# Nanobody design against a Faecalibacterium GntR regulator

The target is a GntR family transcriptional regulator from Faecalibacterium.

Target sequence: MREEKASALPLLLDVRRMDENNRAYAYRMLRKNIMTLQLQPGCQLSEAELCEQLAMSRTPVHEALMMLKSEWLVDVLPQRGSIVSKISVPYLNEGFAMRRILEPALLRGLAGKLTREQLNEFQELLNRQNKDLYLDQDAADDFFISLDNDFHRLLYHDSGYDRIWEAMHNVTSHMDRVRYLDSALCRGNIASVQKEHEQIFGYLRDGLPLDVDVEALFEHHLGMYRENFQKILERFPDFFVRT

Starting nanobody, numbered sequentially rather than by an antibody scheme: QVQLVESGGGLVQAGGSLRLSCAVSGRTDSNYAFGWFRQAPGKEREFVATITYTGSFSLYADSVKGRFTISRDTAKNMVFLQMNSLKIEDTALYYCAVGPRKHIFRWERTDKADYWGQGTQVTVSS

Modelled complex:
Amino acid sequence: MREEKASALPLLLDVRRMDENNRAYAYRMLRKNIMTLQLQPGCQLSEAELCEQLAMSRTPVHEALMMLKSEWLVDVLPQRGSIVSKISVPYLNEGFAMRRILEPALLRGLAGKLTREQLNEFQELLNRQNKDLYLDQDAADDFFISLDNDFHRLLYHDSGYDRIWEAMHNVTSHMDRVRYLDSALCRGNIASVQKEHEQIFGYLRDGLPLDVDVEALFEHHLGMYRENFQKILERFPDFFVRT
Amino acid sequence: QVQLVESGGGLVQAGGSLRLSCAVSGRTDSNYAFGWFRQAPGKEREFVATITYTGSFSLYADSVKGRFTISRDTAKNMVFLQMNSLKIEDTALYYCAVGPRKHIFRWERTDKADYWGQGTQVTVSS
Repeated sequence: MREEKASALPLLLDVRRMDENNRAYAYRMLRKNIMTLQLQPGCQLSEAELCEQLAMSRTPVHEALMMLKSEWLVDVLPQRGSIVSKISVPYLNEGFAMRRILEPALLRGLAGKLTREQLNEFQELLNRQNKDLYLDQDAADDFFISLDNDFHRLLYHDSGYDRIWEAMHNVTSHMDRVRYLDSALCRGNIASVQKEHEQIFGYLRDGLPLDVDVEALFEHHLGMYRENFQKILERFPDFFVRT
Repeated sequence: QVQLVESGGGLVQAGGSLRLSCAVSGRTDSNYAFGWFRQAPGKEREFVATITYTGSFSLYADSVKGRFTISRDTAKNMVFLQMNSLKIEDTALYYCAVGPRKHIFRWERTDKADYWGQGTQVTVSS
């Protein structure tokens, strides 16, 4: 039996956070590199090389890989190590469907009912997004997806659904990889996303008018990646699987 | 400090081939990606191709995909651009570039890199 050798796959590493244990750091670094496509879909991962790059023993690295497996971001091969999962079109579509179903209901439940403190948290996120939009274009790109996620996380949080938000990672991970690629390649959606966040905040603050089609708002908002998705698929066919 | 020296430009007939070379000196590592850009007279500099430090991934502008191949020789610290089926529209000053790998997907819409070469002229004649 011939052994398949894994290629060297250098990680881009951030500074370790205070009190971050080895497993948490390994998980965060690996996940970030996968989600930002610095580790390309389909590339092979060597635990030995990851241990070397992360300056860690095997146990925390292996545990981080198993966490990523549970999020459908890594495929574990019994005799060959691990592979960064390709982006599954069905998983991507399921992630979109889940959010499209849930998030209109969150807005309906919260509109006109938030405390001043809760509204201030949304306003602060909007202020950060707007500031980043007008500052350095490269810096804005680096933070946009994170700030977008933070805005939507507050909808779940203020509804009392933190556990739903956390569980959503297993369902939305492939959608989020495409959102990152779309944002990196095609920056034109950022202003539209910000405008729609301002619309949603307006409804949260003032209540939801009877004539607003909330489902259509969220269909468009969450689905902006679809404008370029066919071109992305055609340009990077090796990143994707139909299954 | 990184320095980039391009070579291999010249005059070639349409349909012909040319290979550009970029000698890289100074410290680079896997945090970098390498690229080729070009600037035709009177136009803005545009993305041509990029490749990761290890050579594991490359990306091409649509206008050159299938005709150009970027490659990397890590041992010699060289970057190459093989240009086949050249068109008159490929006439430009070609620059080698080095920048952060994290920006590899953004280089198509921006020409911001950390280091640039002086460029090598490619002229395609009918």

All structures and binding effects described here are computed predictions, and none has been measured.

## 1. L59F/R101E

With L59F/R101E, predicted affinity falls far below that of the starting nanobody, which remains the working design. Binder R101, in CDR3, hydrogen bonds to the backbone of target P10 and Q38 and rests against P10 and L12. Binder L59, in CDR2, lies against target F236.

The candidate has no reliable modelled pose, so its new contacts are unknown. Glutamate is shorter than arginine and cannot donate hydrogen bonds to backbone carbonyls, making R101E a plausible cause, although L59F may contribute.

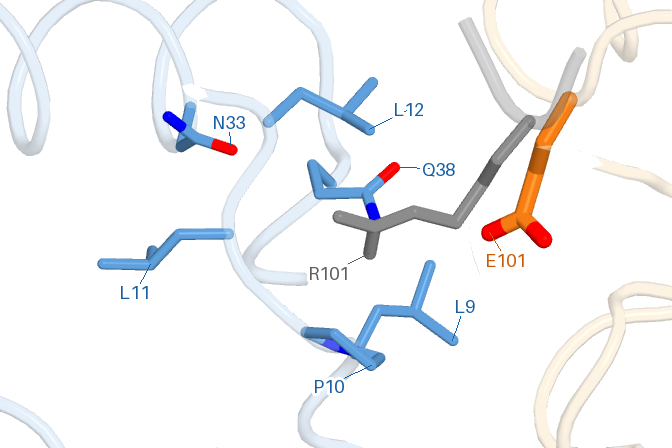
R101E near target P10, L12 and Q38, with the old side chain in gray, the new one in orange and target residues in blue. The close-ups each come from a single predicted structure, whose polar contacts are dashed; the text follows the consensus of the predictions, so the two can differ.

## 2. S30I/F57N/L59Y

The predicted effect of S30I/F57N/L59Y is strongly negative, and the changes are dropped. In the working design, CDR1 residue S30 touches target P10, while binder F57 in CDR2 lies against target Q40 and F239, and binder L59 meets target F236.

The candidate cannot be placed with confidence. A small, polar asparagine probably gives up the aromatic contact with target F239, but the bulkier side chains at binder positions 30 and 59 could also crowd the interface.

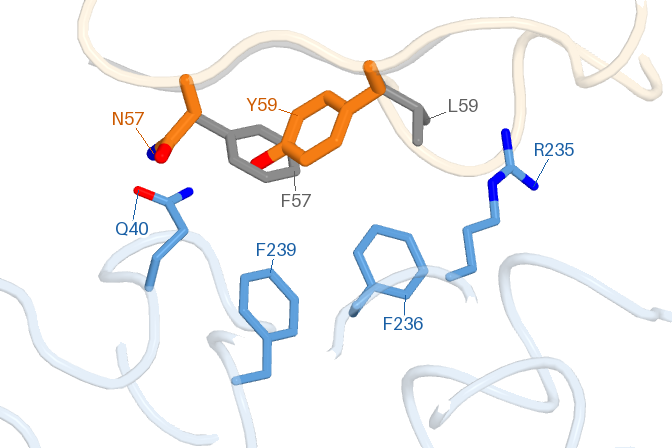
F57N and L59Y laid onto the working design's pose, near target Q40, F236 and F239.

## 3. R101Y/K112N

Predicted affinity falls sharply with R101Y/K112N, so the working design stays. Binder K112, in CDR3, only grazes target D136 and D138, whereas binder R101 is hydrogen bonded to the target backbone.

No dependable pose emerges. Tyrosine offers packing surface, but its rigid ring and hydroxyl are unlikely to reproduce the bonds of a flexible arginine. Removing the positive charge of binder K112 near the target's aspartates may add to the loss.

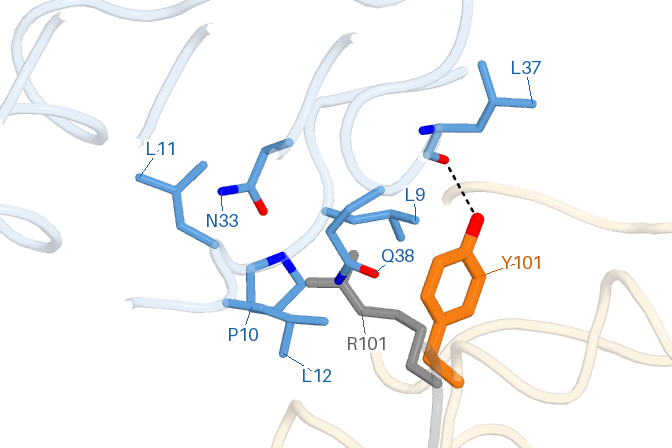
R101Y with target residues including P10, L12, L37 and Q38.

## 4. T54Y/L59W/R101F

T54Y/L59W/R101F has a large negative predicted effect and is not kept. Aromatic rings replace binder T54, which sits against target P10, binder L59 beside target F236, and binder R101.

The model cannot settle on a bound position. Phenylalanine has no side-chain donor for the backbone of target P10 and Q38, which fits a need for arginine at binder position 101. The larger CDR2 side chains may be poorly accommodated too.

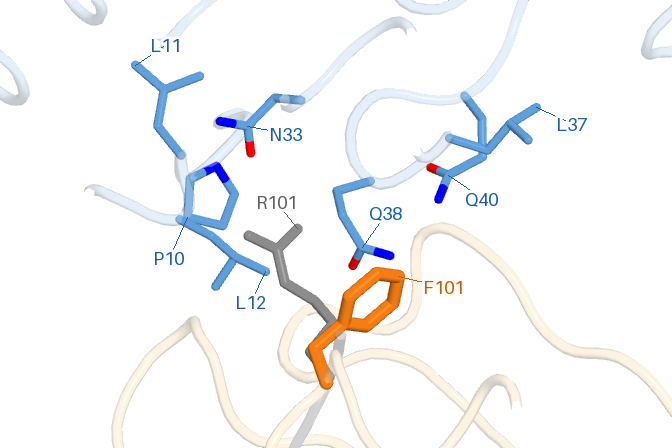
R101F superimposed on the working design's pose, near target P10, L12 and Q38.

## 5. Y53W/T54N

Predicted affinity rises with Y53W/T54N, and this candidate becomes the working design. Binder position 53, in CDR2, has no persistent target contact as either tyrosine or tryptophan. Where binder T54 rests on target P10, N54 only brushes target A8, L9 and P10.

These local contacts do not explain the gain. Elsewhere, binder K112 gains a salt bridge to target D138, so a small shift in how the nanobody sits may be responsible. Neither change can be credited alone.

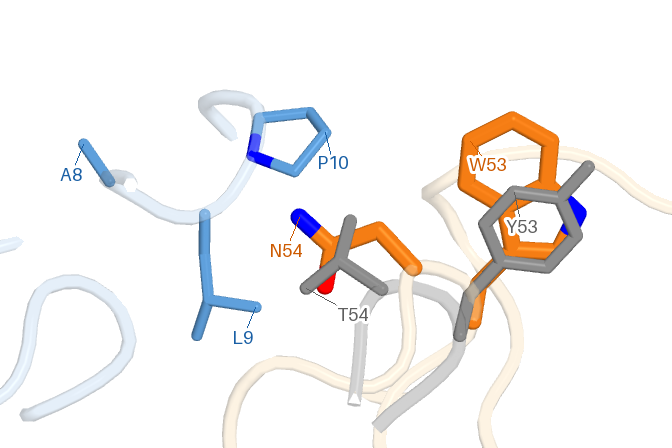
T54N and Y53W shown with target A8, L9 and P10.

## 6. T52F/S56M/H103W

For T52F/S56M/H103W, predicted affinity falls steeply, and the candidate is set aside. In CDR2 of the working design, T52 sits against target L9 and S56 skims the same leucine. Binder H103, in CDR3, makes marginal contact with target D142.

Every replacement is larger, and the resulting pose is uncertain. Hydrophobic side chains might seem to suit a leucine, but there may be too little room for them here.

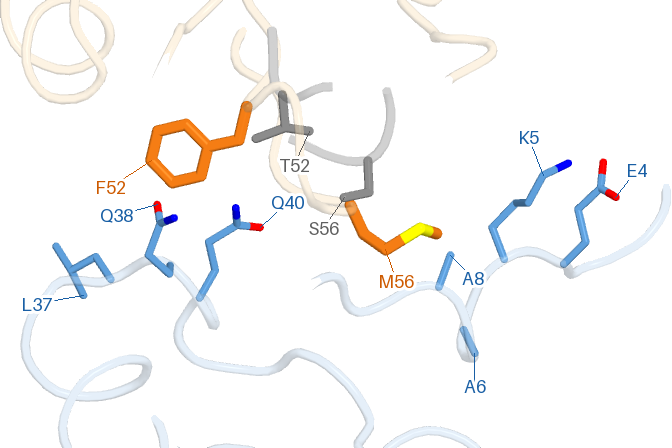
S56M and T52F with target E4, K5, A6, A8, L37, Q38 and Q40.

## 7. N54W/R101L/F105V

The predicted effect of N54W/R101L/F105V is strongly negative, leaving the working design as it is. Binder F105, in CDR3, nestles among target L37, L181, F236 and F239. Binder R101 lies along target L9 and L12 and bonds to the P10 backbone, while binder N54 makes only light contact.

The candidate has no trustworthy pose. Valine is probably too short to cover the hydrophobic patch, and leucine cannot supply the arginine's hydrogen bond. Their effects cannot be separated from that of N54W.

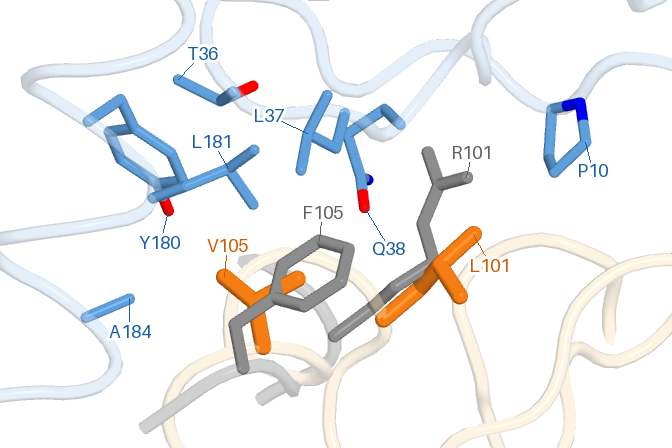
F105V and R101L with target residues including P10, L37, Q38 and L181.

## 8. S56T/F105R/K112R

S56T/F105R/K112R brings a large fall in predicted affinity and is discarded. S56T and K112R are conservative changes, at binder positions that respectively graze target L9 and form a salt bridge with target D138.

Although the new contacts cannot be resolved, F105R is the likeliest cause. It would put a charge among the target's leucines and phenylalanines, which offer little compensation for stripping away its water.

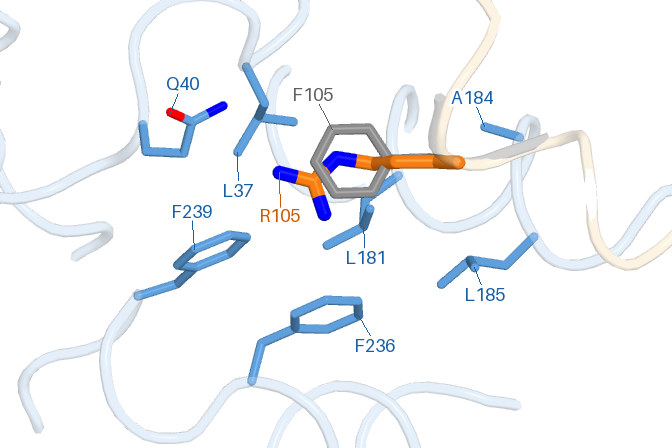
F105R laid onto the working design's pose, among target L37, L181, F236 and F239.

## 9. F105Y/K112R/A113I

The predicted effect of F105Y/K112R/A113I is positive, and all three changes enter the working design. Binder Y105 keeps the ring contacts with target L37, L181, F236 and F239, and adds hydrogen bonds to target Q40 and the L37 backbone. Binder R112 only brushes target D138, losing the lysine's salt bridge in this model. Binder position 113 has no lasting contact before or after.

Tyrosine plausibly helps because its hydroxyl reaches polar groups bordering the hydrophobic patch, though F105Y is not tested alone.

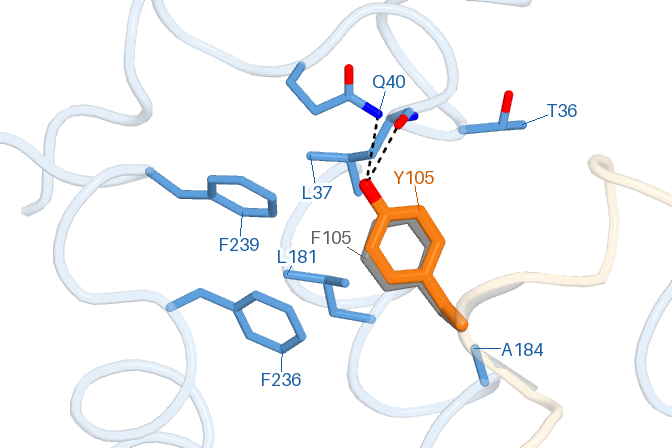
F105Y among target L37, Q40, L181, F236 and F239.

## 10. T52V/L59E/K102L

Predicted affinity falls a long way with T52V/L59E/K102L, and none of the changes is kept. Binder T52 and L59 lie against target L9 and F236 respectively, and binder K102, in CDR3, lightly touches target L12, Q38 and Y180.

Without a reliable pose, the cause stays open. L59E puts a charge beside an aromatic ring, K102L removes a positive charge from a loop facing target aspartates, and T52V removes a hydroxyl that might support the shape of CDR2.

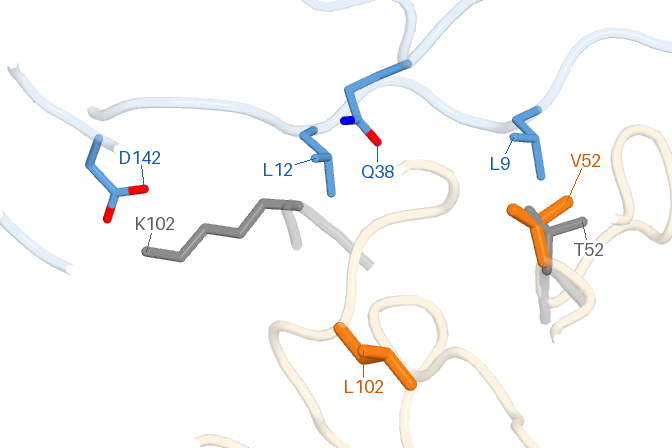
K102L and T52V overlaid on the working design's pose, with target L9, L12, Q38 and D142.

## 11. N31T/D111N

With N31T/D111N, predicted affinity rises, and both changes are carried forward. In CDR1, binder N31 hardly reaches target L12, whereas T31 sits against it. Threonine's methyl group is a reasonable partner for leucine.

Binder position 111, in CDR3, has no stable target contact in either form. Neutralizing it might ease long-range repulsion from the target's aspartates, so either change could account for the gain.

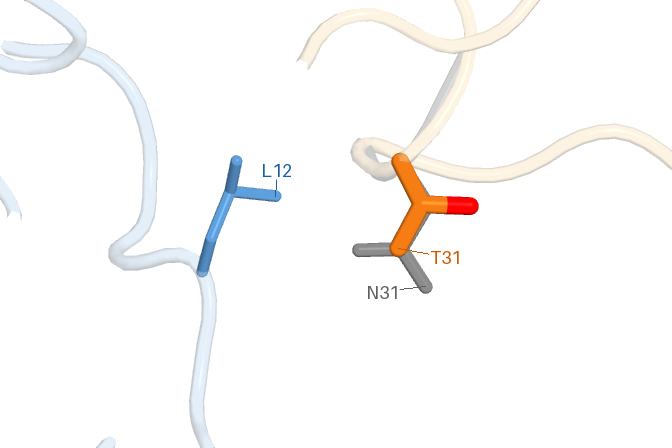
N31T beside target L12.

## 12. T52F/N54Y/K102L

T52F/N54Y/K102L has a strongly negative predicted effect, so the working design stands. Binder T52 and N54 both rest on target L9 at this stage, and the backbone of binder K102 hydrogen bonds to target Q38 and Y180.

The candidate's placement is unresolved. The new rings may overcrowd target L9. Leucine could in principle retain the backbone bonds, so any harm from K102L would more likely involve charge or loop shape.

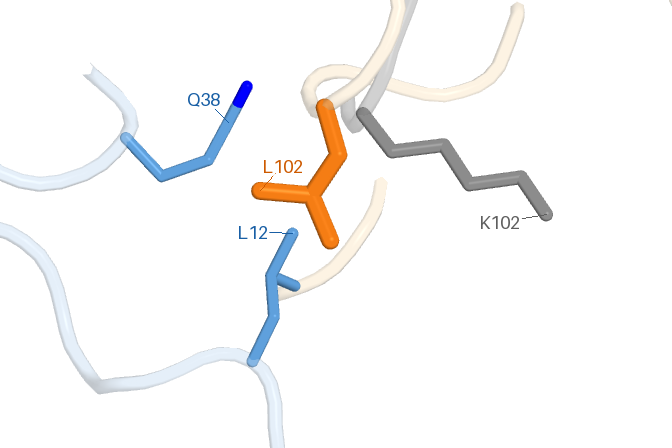
K102L laid onto the working design's pose, near target L12 and Q38.

## 13. S30A/L59G

Predicted affinity is essentially unchanged by S30A/L59G, and the candidate is not adopted. Binder A30 touches target P10 as the serine does, while G59 loses the leucine's contact with target F236.

Binder F57 now reaches target F236, and target D138 gains a salt bridge from binder R106 and a hydrogen bond from the backbone of binder N111. These contacts may offset the loss. The L59 side chain thus appears dispensable, suggesting that earlier falls involving this position reflect added bulk, added charge or the accompanying changes.

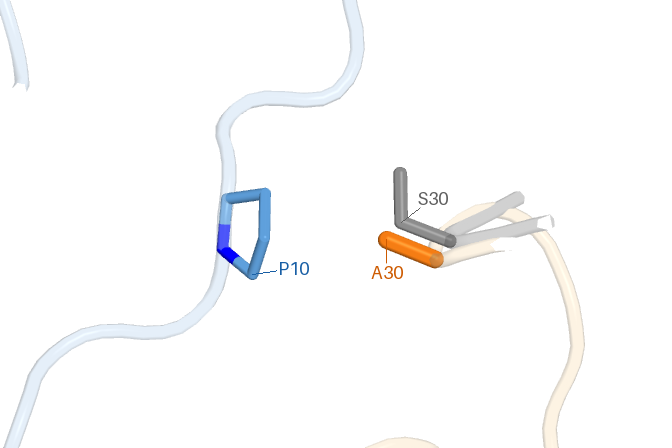
S30A beside target P10.

## 14. Y105I/R109Y

Y105I/R109Y makes predicted affinity fall sharply and is dropped. Binder I105 still meets target F236 and now touches Y180 and A184, but it loses the tyrosine's hydrogen bonds and its contacts with target L37, L181 and F239.

Binder R109, in CDR3, forms a salt bridge with target D141 and bonds to the backbone of target S183 and A184, whereas Y109 simply rests on target L185. Relief of the like-charge contact with target R187 and a new salt bridge from binder K102 to target D142 apparently cannot make up for these losses.

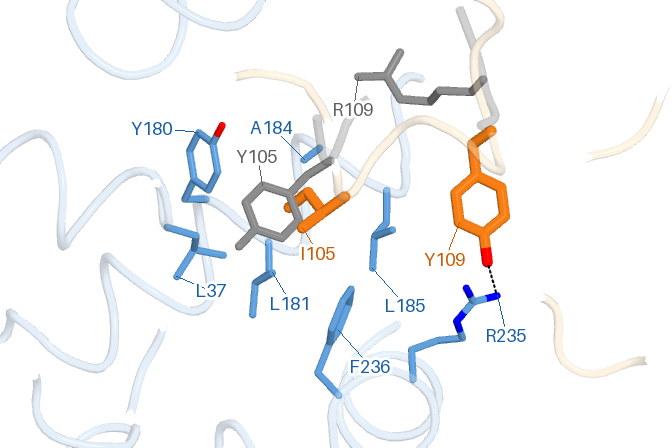
Y105I and R109Y with target residues including L37, Y180, A184, L185 and F236.

## 15. S56G/Y105N/R109K

The predicted effect of S56G/Y105N/R109K is large and negative, and the working design is retained. No convincing pose is found. Asparagine at binder position 105 lacks the ring that covers the hydrophobic patch. Lysine at 109 keeps the charge but probably cannot span target D141 and the backbone of S183 and A184. Binder S56 only skims target S7 and L9, though glycine could loosen CDR2.

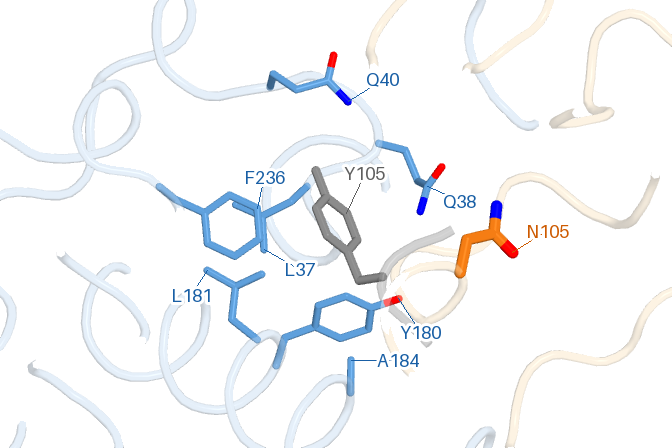
Y105N superimposed on the working design's pose, near target L37, Q40, L181 and F236.

## The final design and what the target wants

The best design is candidate 11, which carries N31T/Y53W/T54N/F105Y/D111N/K112R/A113I. Its predicted affinity is far above that of the start, and its interface is modelled with confidence.

Final sequence: QVQLVESGGGLVQAGGSLRLSCAVSGRTDSTYAFGWFRQAPGKEREFVATITWNGSFSLYADSVKGRFTISRDTAKNMVFLQMNSLKIEDTALYYCAVGPRKHIYRWERTNRIDYWGQGTQVTVSS

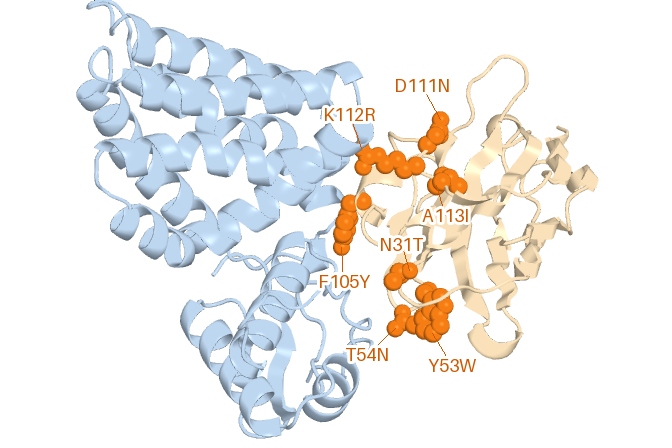
The final complex, with the target in pale blue, the binder in pale orange and side chains that differ from the start as orange spheres.

The predictions favor an interface carried by CDR3. Binder position 105 suits an aromatic ring against target L37, L181, F236 and F239, preferably tyrosine with its added hydrogen bonds. Arginine appears best at binder positions 101 and 109, where it bonds to the target backbone, although neither is changed in isolation. Binder R106, R109 and R112 pair with target D142, D141 and D138 respectively in the final model, and binder E108 pairs with target R235.

Around this core, the predictions favor compact side chains at binder positions 30, 31, 52 and 54, facing target L9, P10 and L12, and keeping binder F57 against target F239. Binder position 59 seems to need no side-chain contact. They disfavor combinations that replace R101 or R109, remove the ring at 105, put leucine at 102, or add bulky aromatics at 52, 54 or 59.